Recognition of an archaeal MOSC domain-containing protein by a minibinder

The target is a MOSC domain-containing protein from Archaea.

Target sequence: MTETDDLIEGQILLLTAAKASVPPERLPDLVDRAQTLLAPRRERYRREFERAYTDADREMFLVNWGHWDDLGEELELTERETAAVRRAHEEQVRRIGRRQDREGEFETAFEIREPVLIGR

Starting minibinder sequence: MSKSSKGEKEEEKREARESVESFVSQFREFDFDGSDEGIEIMREAFDAAEEFIDSLPLSEAEKAYYKLLLKGVRALKGIR

Predicted starting complex, target first:
Amino acid sequence: MTETDDLIEGQILLLTAAKASVPPERLPDLVDRAQTLLAPRRERYRREFERAYTDADREMFLVNWGHWDDLGEELELTERETAAVRRAHEEQVRRIGRRQDREGEFETAFEIREPVLIGR
Amino acid sequence: MSKSSKGEKEEEKREARESVESFVSQFREFDFDGSDEGIEIMREAFDAAEEFIDSLPLSEAEKAYYKLLLKGVRALKGIR
């Protein structure tokens, strides 16, 4: 219910929480905390990074390796928590790729960059 | 810190139980996308949750109990 029309679909959050071994209620909180940091930076991201996908609800940016580690440090997250949030973004982007018939494109991009979803 | 290791283990077990009960509850209440892709994602999520249960600091009997609960939810949701 709370996950409909959200940045990251509820079933992706549930999948990610299970795979990352984090409590399933914690991951949505961590994702929300990251969005609180990211939303004010949306214009900066549009200037600095490639925007590889956009729709009515969100934009996806391709950032350099290590970017999530920097975000995790700013958010005062553990390495496990940071990896979980990064994975939630990656899993959601993979689902977007499958629906847009761009899975191969995104897999290639992820060889050298990381995805960041920012809500509109 | 020379705190009792027994007390730390019981705290760890309590947290593990709360986590898995939360997973069972969320799987039970979640209204997932019924498309072929949505079902596949949920199947993967159930598989991952069973592996998570296996990793917990719980007895084999408790792990079996929680896996049985999760399998019941899985069957109710129609996920193979």

All structures and changes in binding described here are computed predictions, not measurements.

When you put D to E at position 33, A to V at position 48 and F to L at position 52 into the binder, predicted affinity for the target roughly holds. In the binder's loop, E33 keeps the backbone hydrogen bond to target Q11 and the salt bridge with target R95. It adds another hydrogen bond to Q11, but lies near the like charge of target E9. On helix 2, V48 meets target A18 and K19 as alanine does, while L52 only grazes target S21, against which the phenylalanine rests. Small gains and losses may cancel. The starting design remains the parent sequence, on which further edits are made.

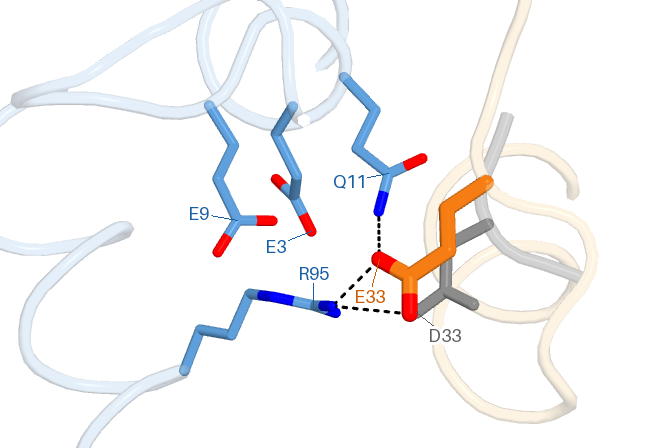
D to E at binder position 33, with the old side chain in gray, the new one in orange and target E3, E9, Q11 and R95 in blue. The close-ups each come from a single predicted structure, whose polar contacts are dashed; the text follows the consensus of the predictions, so the two can differ.

Where Q to E at position 26 and E to Q at position 37 are made, the binder's predicted affinity drops steeply. The neutral Q37 on helix 2 loses the salt bridges with target R95 and R98. The binder also docks differently, so that position 26 on helix 1 leaves target P24 for L15 and a salt bridge with K19. Losing the acidic anchor may allow this shift, although the two edits cannot be separated. Neither is kept.

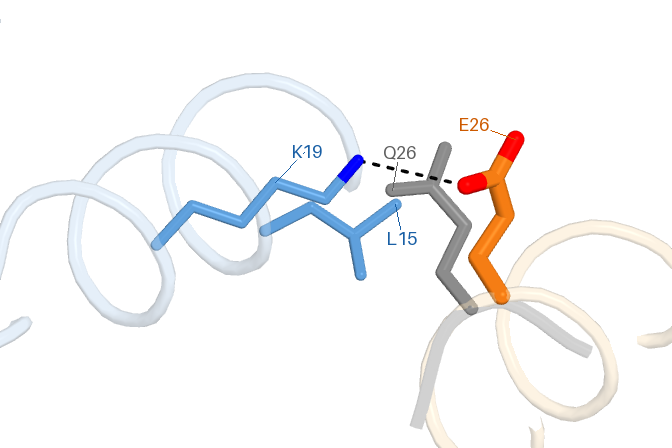
Q to E at binder position 26 with target L15 and K19, the old binder superimposed on the new pose.

S to T at position 19, when compared with the parent sequence, produces tighter predicted binding. The serine on helix 1 only brushes target P23 and P24, whereas threonine packs against P23. Its added methyl group probably gives the nonpolar proline ring a better surface to rest on. This variant becomes the parent sequence.

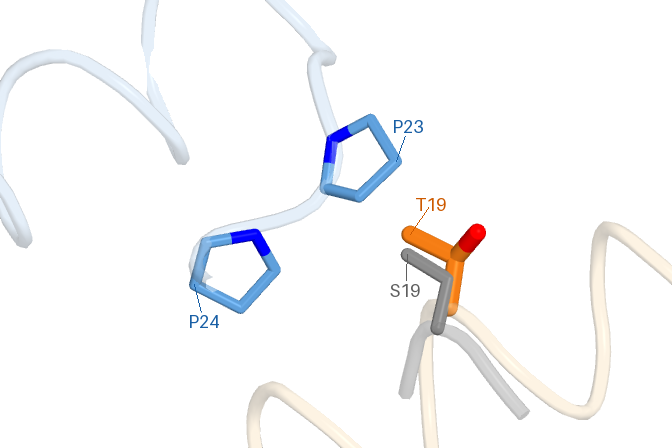
S to T at binder position 19, with target P23 and P24.

In silico, F to R at position 23 should lower affinity for the target sharply. The phenylalanine projects from helix 1 into a nonpolar patch formed by target L14, A17, A18 and P24. With arginine there, the binder cannot be placed reliably, so its new contacts are unknown. A likely cause is the cost of burying a charge among residues that cannot pair with it. Phenylalanine stays.

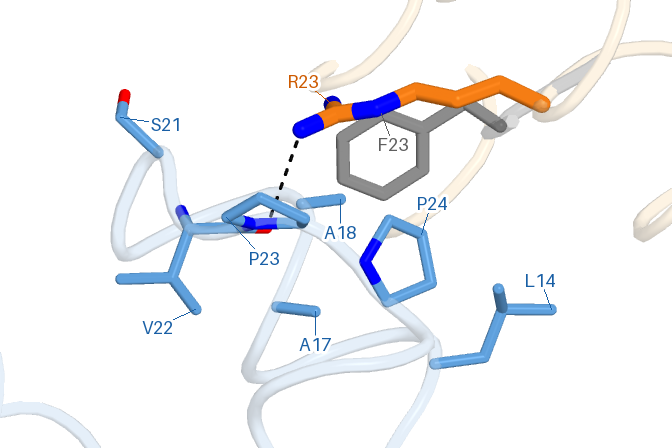
F to R at binder position 23, with target L14, A17, A18 and S21 through P24.

The combination of F to V at position 32, E to D at position 37 and A to Q at position 49 is a predicted loss for binding. Valine gives up the loop's faint contact with target Q11. The shorter D37 forms salt bridges with target R95 and R98 but packs only against R95, where glutamate lies along both. Position 49 skims target A18 before and after. Reduced packing may outweigh the charge pairing, but no single edit can be blamed, and all are dropped.

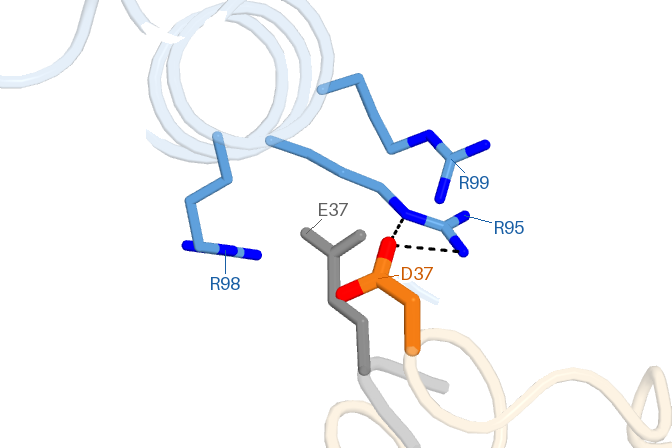
E to D at binder position 37, with target R95, R98 and R99.

When you put Q to Y at position 26 and R to K at position 43 into the binder, modelled affinity stays about level. Tyrosine keeps the contact with target P24 and also reaches L14, while neither residue at position 43 on helix 2 engages the target steadily. The extra nonpolar contact brings no evident benefit, and the parent sequence is unchanged.

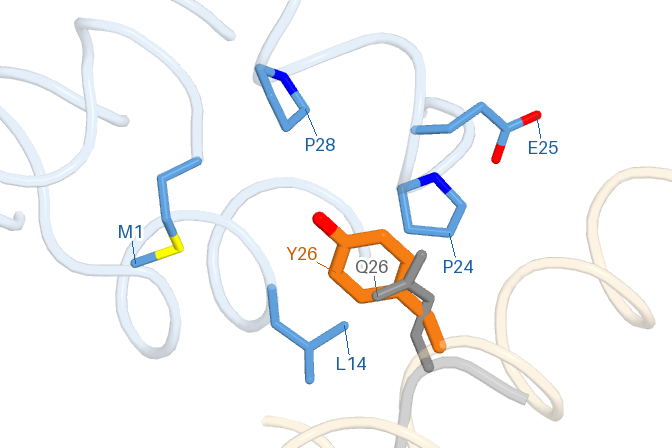
Q to Y at binder position 26, with target M1, L14, P24, E25 and P28.

Where F to I at position 52 is made, the binder's computed affinity falls a long way. Packing of the ring against target S21 gives way to glancing contacts with target A18 and S21. Leucine makes the same weak contacts in the first variant without an overall penalty, so contacts alone do not explain the result. The beta-branched isoleucine may suit helix 2 less well, or the edits accompanying leucine may mask a cost. Binder F52 is retained.

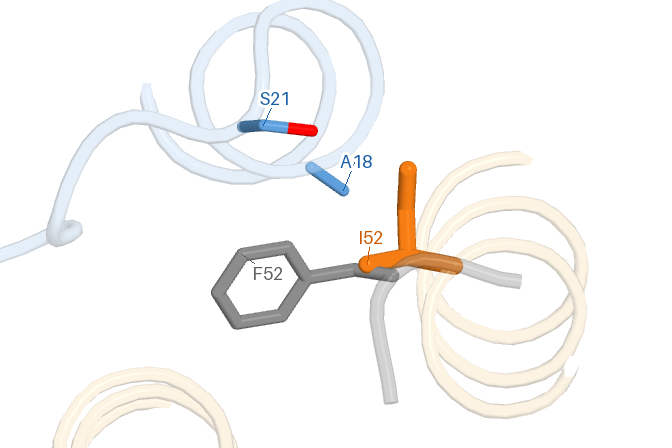
F to I at binder position 52, with target A18 and S21.

D to K at position 33 with E to K at position 44, when compared with the parent sequence, produces much looser predicted binding. Binder D33 pairs with target R95 and makes a backbone hydrogen bond to target Q11, while binder E44 pairs with target K19. Neither lysine finds a lasting partner. The reversals probably replace attraction with repulsion along this basic surface of the target, and both are discarded.

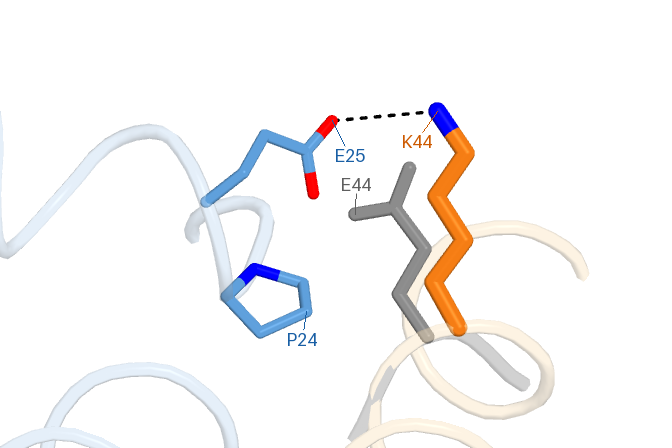
E to K at binder position 44 with target P24 and E25, the old binder superimposed on the new pose.

In silico, Q to E at position 26, F to Y at position 30 and G to V at position 38 should together lower affinity. Binder E26 still rests on target P24. In the loop, Y30 keeps its contacts with target G10, Q11 and L14 and adds hydrogen bonds to Q11, which V38 on helix 2 also meets more fully than glycine does. Binder F23, however, loses target L14. Added bulk around Q11 may disturb nonpolar packing that is worth more than the new bonds. The parent sequence stands.

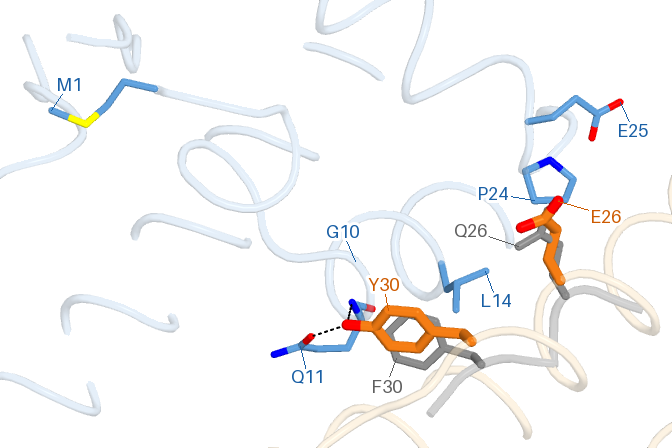
F to Y at binder position 30 and Q to E at position 26, with target G10, Q11, L14, P24 and E25.

F to W at position 23 is a large predicted loss for binding. Tryptophan retains target A18 and P24 but gives up L14 and A17, and the neighboring binder S22 comes away from P24. The larger ring system apparently cannot settle where the phenyl ring does, which suggests that the patch selects for shape as well as nonpolar character. The edit is not kept.

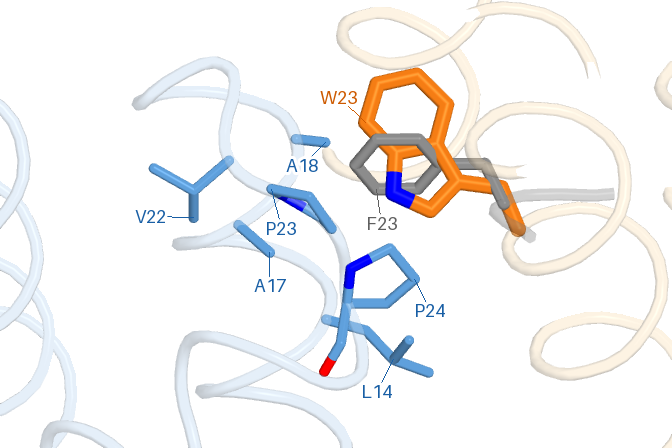
F to W at binder position 23, with target L14, A17, A18 and V22 through P24.

When you put F to L at position 23, Q to N at position 26 and I to V at position 41 into the binder, expected affinity falls markedly. Binder L23 no longer reaches target L14, and binder S22 loses target P24. On helix 2, I41 spans target Q11, I12, L15 and R95, whereas valine, one carbon smaller, meets only Q11. Binder E44 also comes near the like charge of target E91. A hydrogen bond from N26 to target E25 and a contact from binder M42 to target L14 seem too little to repay the thinner packing. None of these edits goes forward.

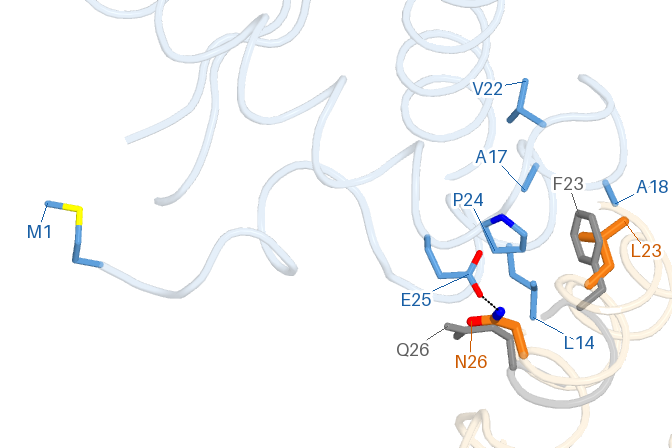
F to L at binder position 23 and Q to N at position 26, with target L14, A17, A18, P24 and E25.

Where S to P at position 22 is made, the binder's predicted affinity declines. Proline keeps the contact with target P24 and adds one with E25, so lost contact is not the explanation. Proline lacks the backbone amide hydrogen that a helix uses for bonding, and it may distort helix 1 just beside binder F23. The parent sequence keeps its serine.

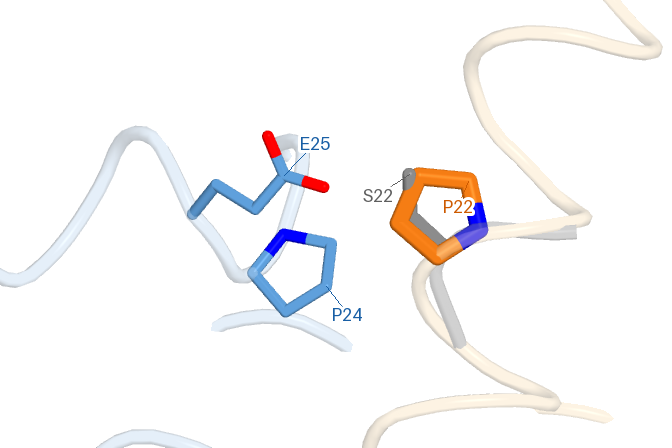
S to P at binder position 22, with target P24 and E25.

F to I at position 23, Q to H at position 26 and E to K at position 44, when compared with the parent sequence, produce far looser modelled binding. The binder sits in a different arrangement, with I23 touching only target L14 and H26 moving from target P24 to L15. Position 44 abandons target K19 to lie against P24 and pair with E25. That new salt bridge probably cannot replace the original nonpolar and charged anchors, and the variant is set aside.

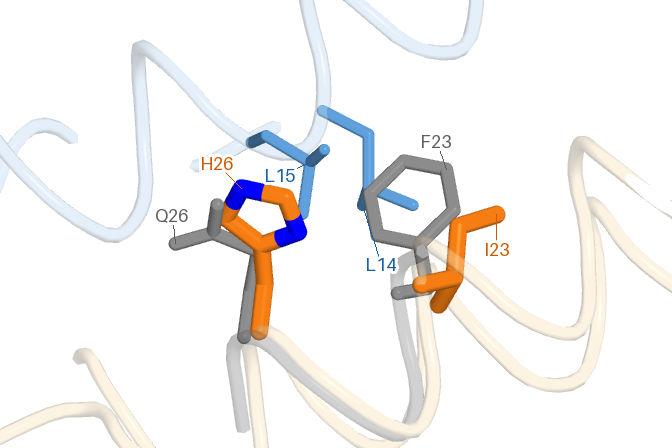
F to I at binder position 23 and Q to H at position 26 with target L14 and L15, the old binder superimposed on the new pose.

In silico, S to A at position 22 with Q to R at position 26 should raise affinity for the target. Alanine preserves the contact with target P24 and is both less polar and a better helix former than serine. The long arginine side chain lies across target L14 as well as P24. Tyrosine reaches the same two residues without an evident gain, so that contact alone is an unlikely explanation, and the credit belongs to the pair. Both edits join T19 in the parent sequence.

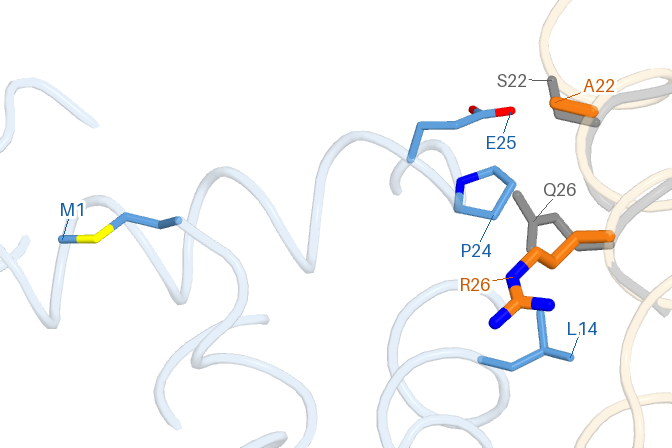
Q to R at binder position 26 and S to A at position 22, with target M1, L14, P24 and E25.

F to Y at position 23 together with F to Y at position 27 is a heavy loss for computed binding. Binder Y23 forms hydrogen bonds to the backbone of target A17, A18 and V22 but loses L14. Binder Y27, a turn along helix 1, stays on target L14, and binder M42 gains contact with it. Removing hydroxyl groups from water may cost more here than the new bonds return. Both phenylalanines are retained.

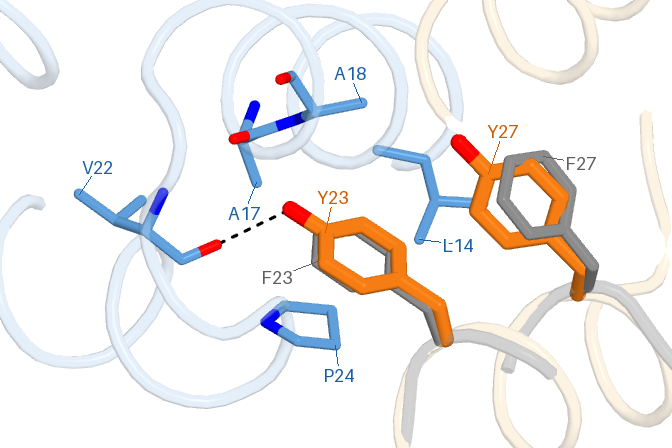
F to Y at binder positions 23 and 27, with target L14, A17, A18, V22 and P24.

When you put A to N at position 49 into the binder, predicted affinity falls. Both residues make only marginal contact with target A18, so the contacts offer no explanation. Asparagine is larger, more polar and less at home in a helix, and the earlier variant containing glutamine here is also consistent with a preference for a small residue. Alanine stays.

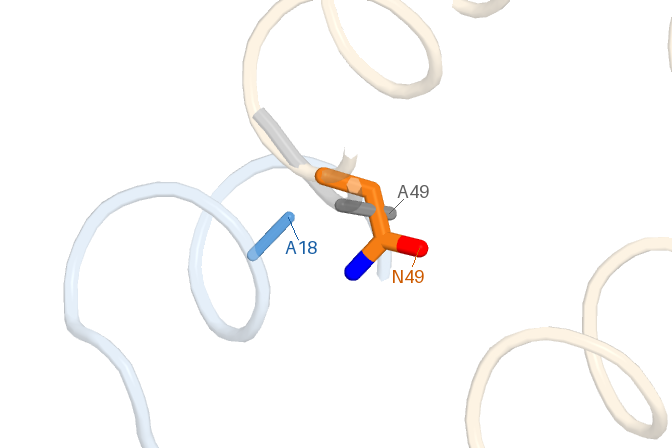
A to N at binder position 49, with target A18.

Where R to F at position 26, E to R at position 37 and E to D at position 44 are made, the binder's expected affinity plunges. Binder F26 keeps target P24 but trades L14 for E25. Binder R37 lies against target R98, having lost the salt bridge to it and the packing with R95. The shorter D44 loses its salt bridge with target K19 and merely grazes L15. Binder D33 and G38 gain backbone hydrogen bonds to target Q11, but the two broken charge pairs probably matter more. The edits are dropped.

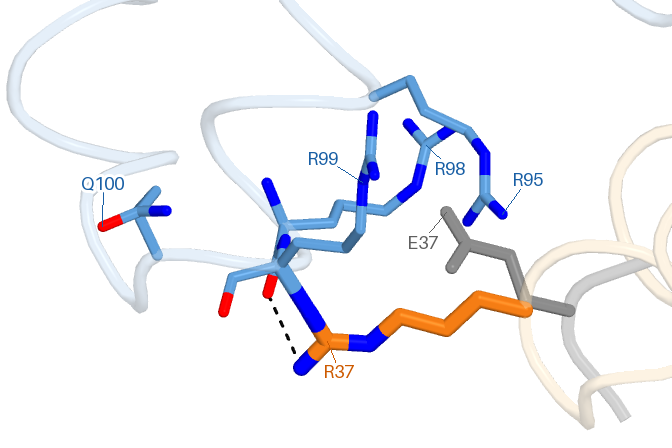
E to R at binder position 37, with target R95, R98, R99 and Q100.

K to E at position 6, F to L at position 30 and K to R at position 77, when compared with the parent sequence, produce tighter predicted binding. Positions 6 and 77, on helices 1 and 3, have no stable contact with the target before or after. Leucine covers target G10, Q11 and L14 as phenylalanine does. Around it, binder F32 now packs against target Q11, and binder D33 and G38 gain backbone hydrogen bonds to that residue. The smaller side chain may let the loop settle closer, although the other edits could contribute indirectly. All three are kept.

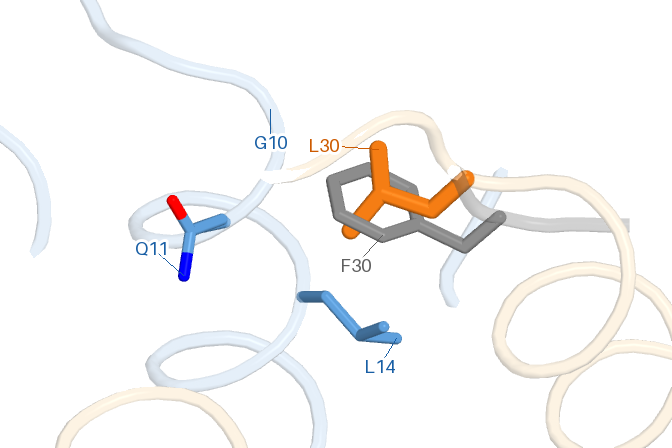
F to L at binder position 30, with target G10, Q11 and L14.

This variant is the best overall. It has a confidently modelled interface and is predicted to bind far better than the starting design, from which it differs by E6, T19, A22, R26, L30 and R77.

Final sequence: MSKSSEGEKEEEKREARETVEAFVSRFRELDFDGSDEGIEIMREAFDAAEEFIDSLPLSEAEKAYYKLLLKGVRALRGIR

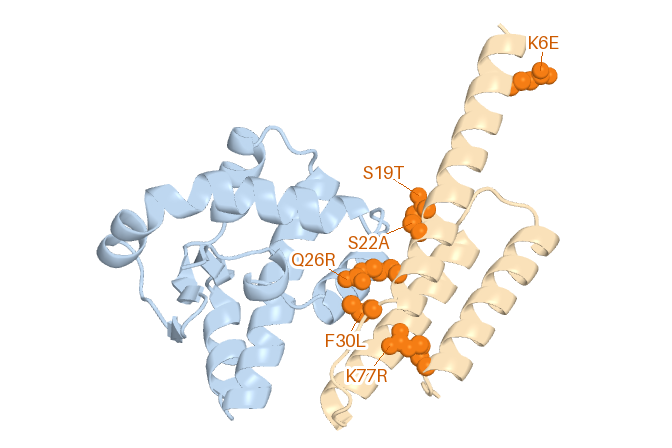
The whole final complex, with the target in pale blue, the binder in pale orange and the side chains that differ from the start as orange spheres.

Against this target, the predictions favor a closely fitted nonpolar center. Binder position 23 calls for phenylalanine against target L14, A17, A18 and P24, and every variant that replaces it fares far worse. Around it, the favored design sets threonine at 19 and alanine at 22 against target P23 and P24 respectively, arginine at 26 and phenylalanine at 27 against target L14, and leucine at 30 in a loop that fits around target Q11. Helix 2 supplies isoleucine at 41 against target I12 and L15, a small alanine at 49 and phenylalanine at 52 against target S21.

Beside this center, the predictions favor acidic side chains: binder D33 for target R95, binder E37 for target R95 and R98, and binder E44 for target K19. Variants that neutralize, reverse or shorten these acids all fare worse, although each carries several edits. The predictions also argue against proline at binder position 22, larger polar residues at 49, isoleucine at 52, and hydrogen bonds gained at the expense of the packing between binder F23 and target L14.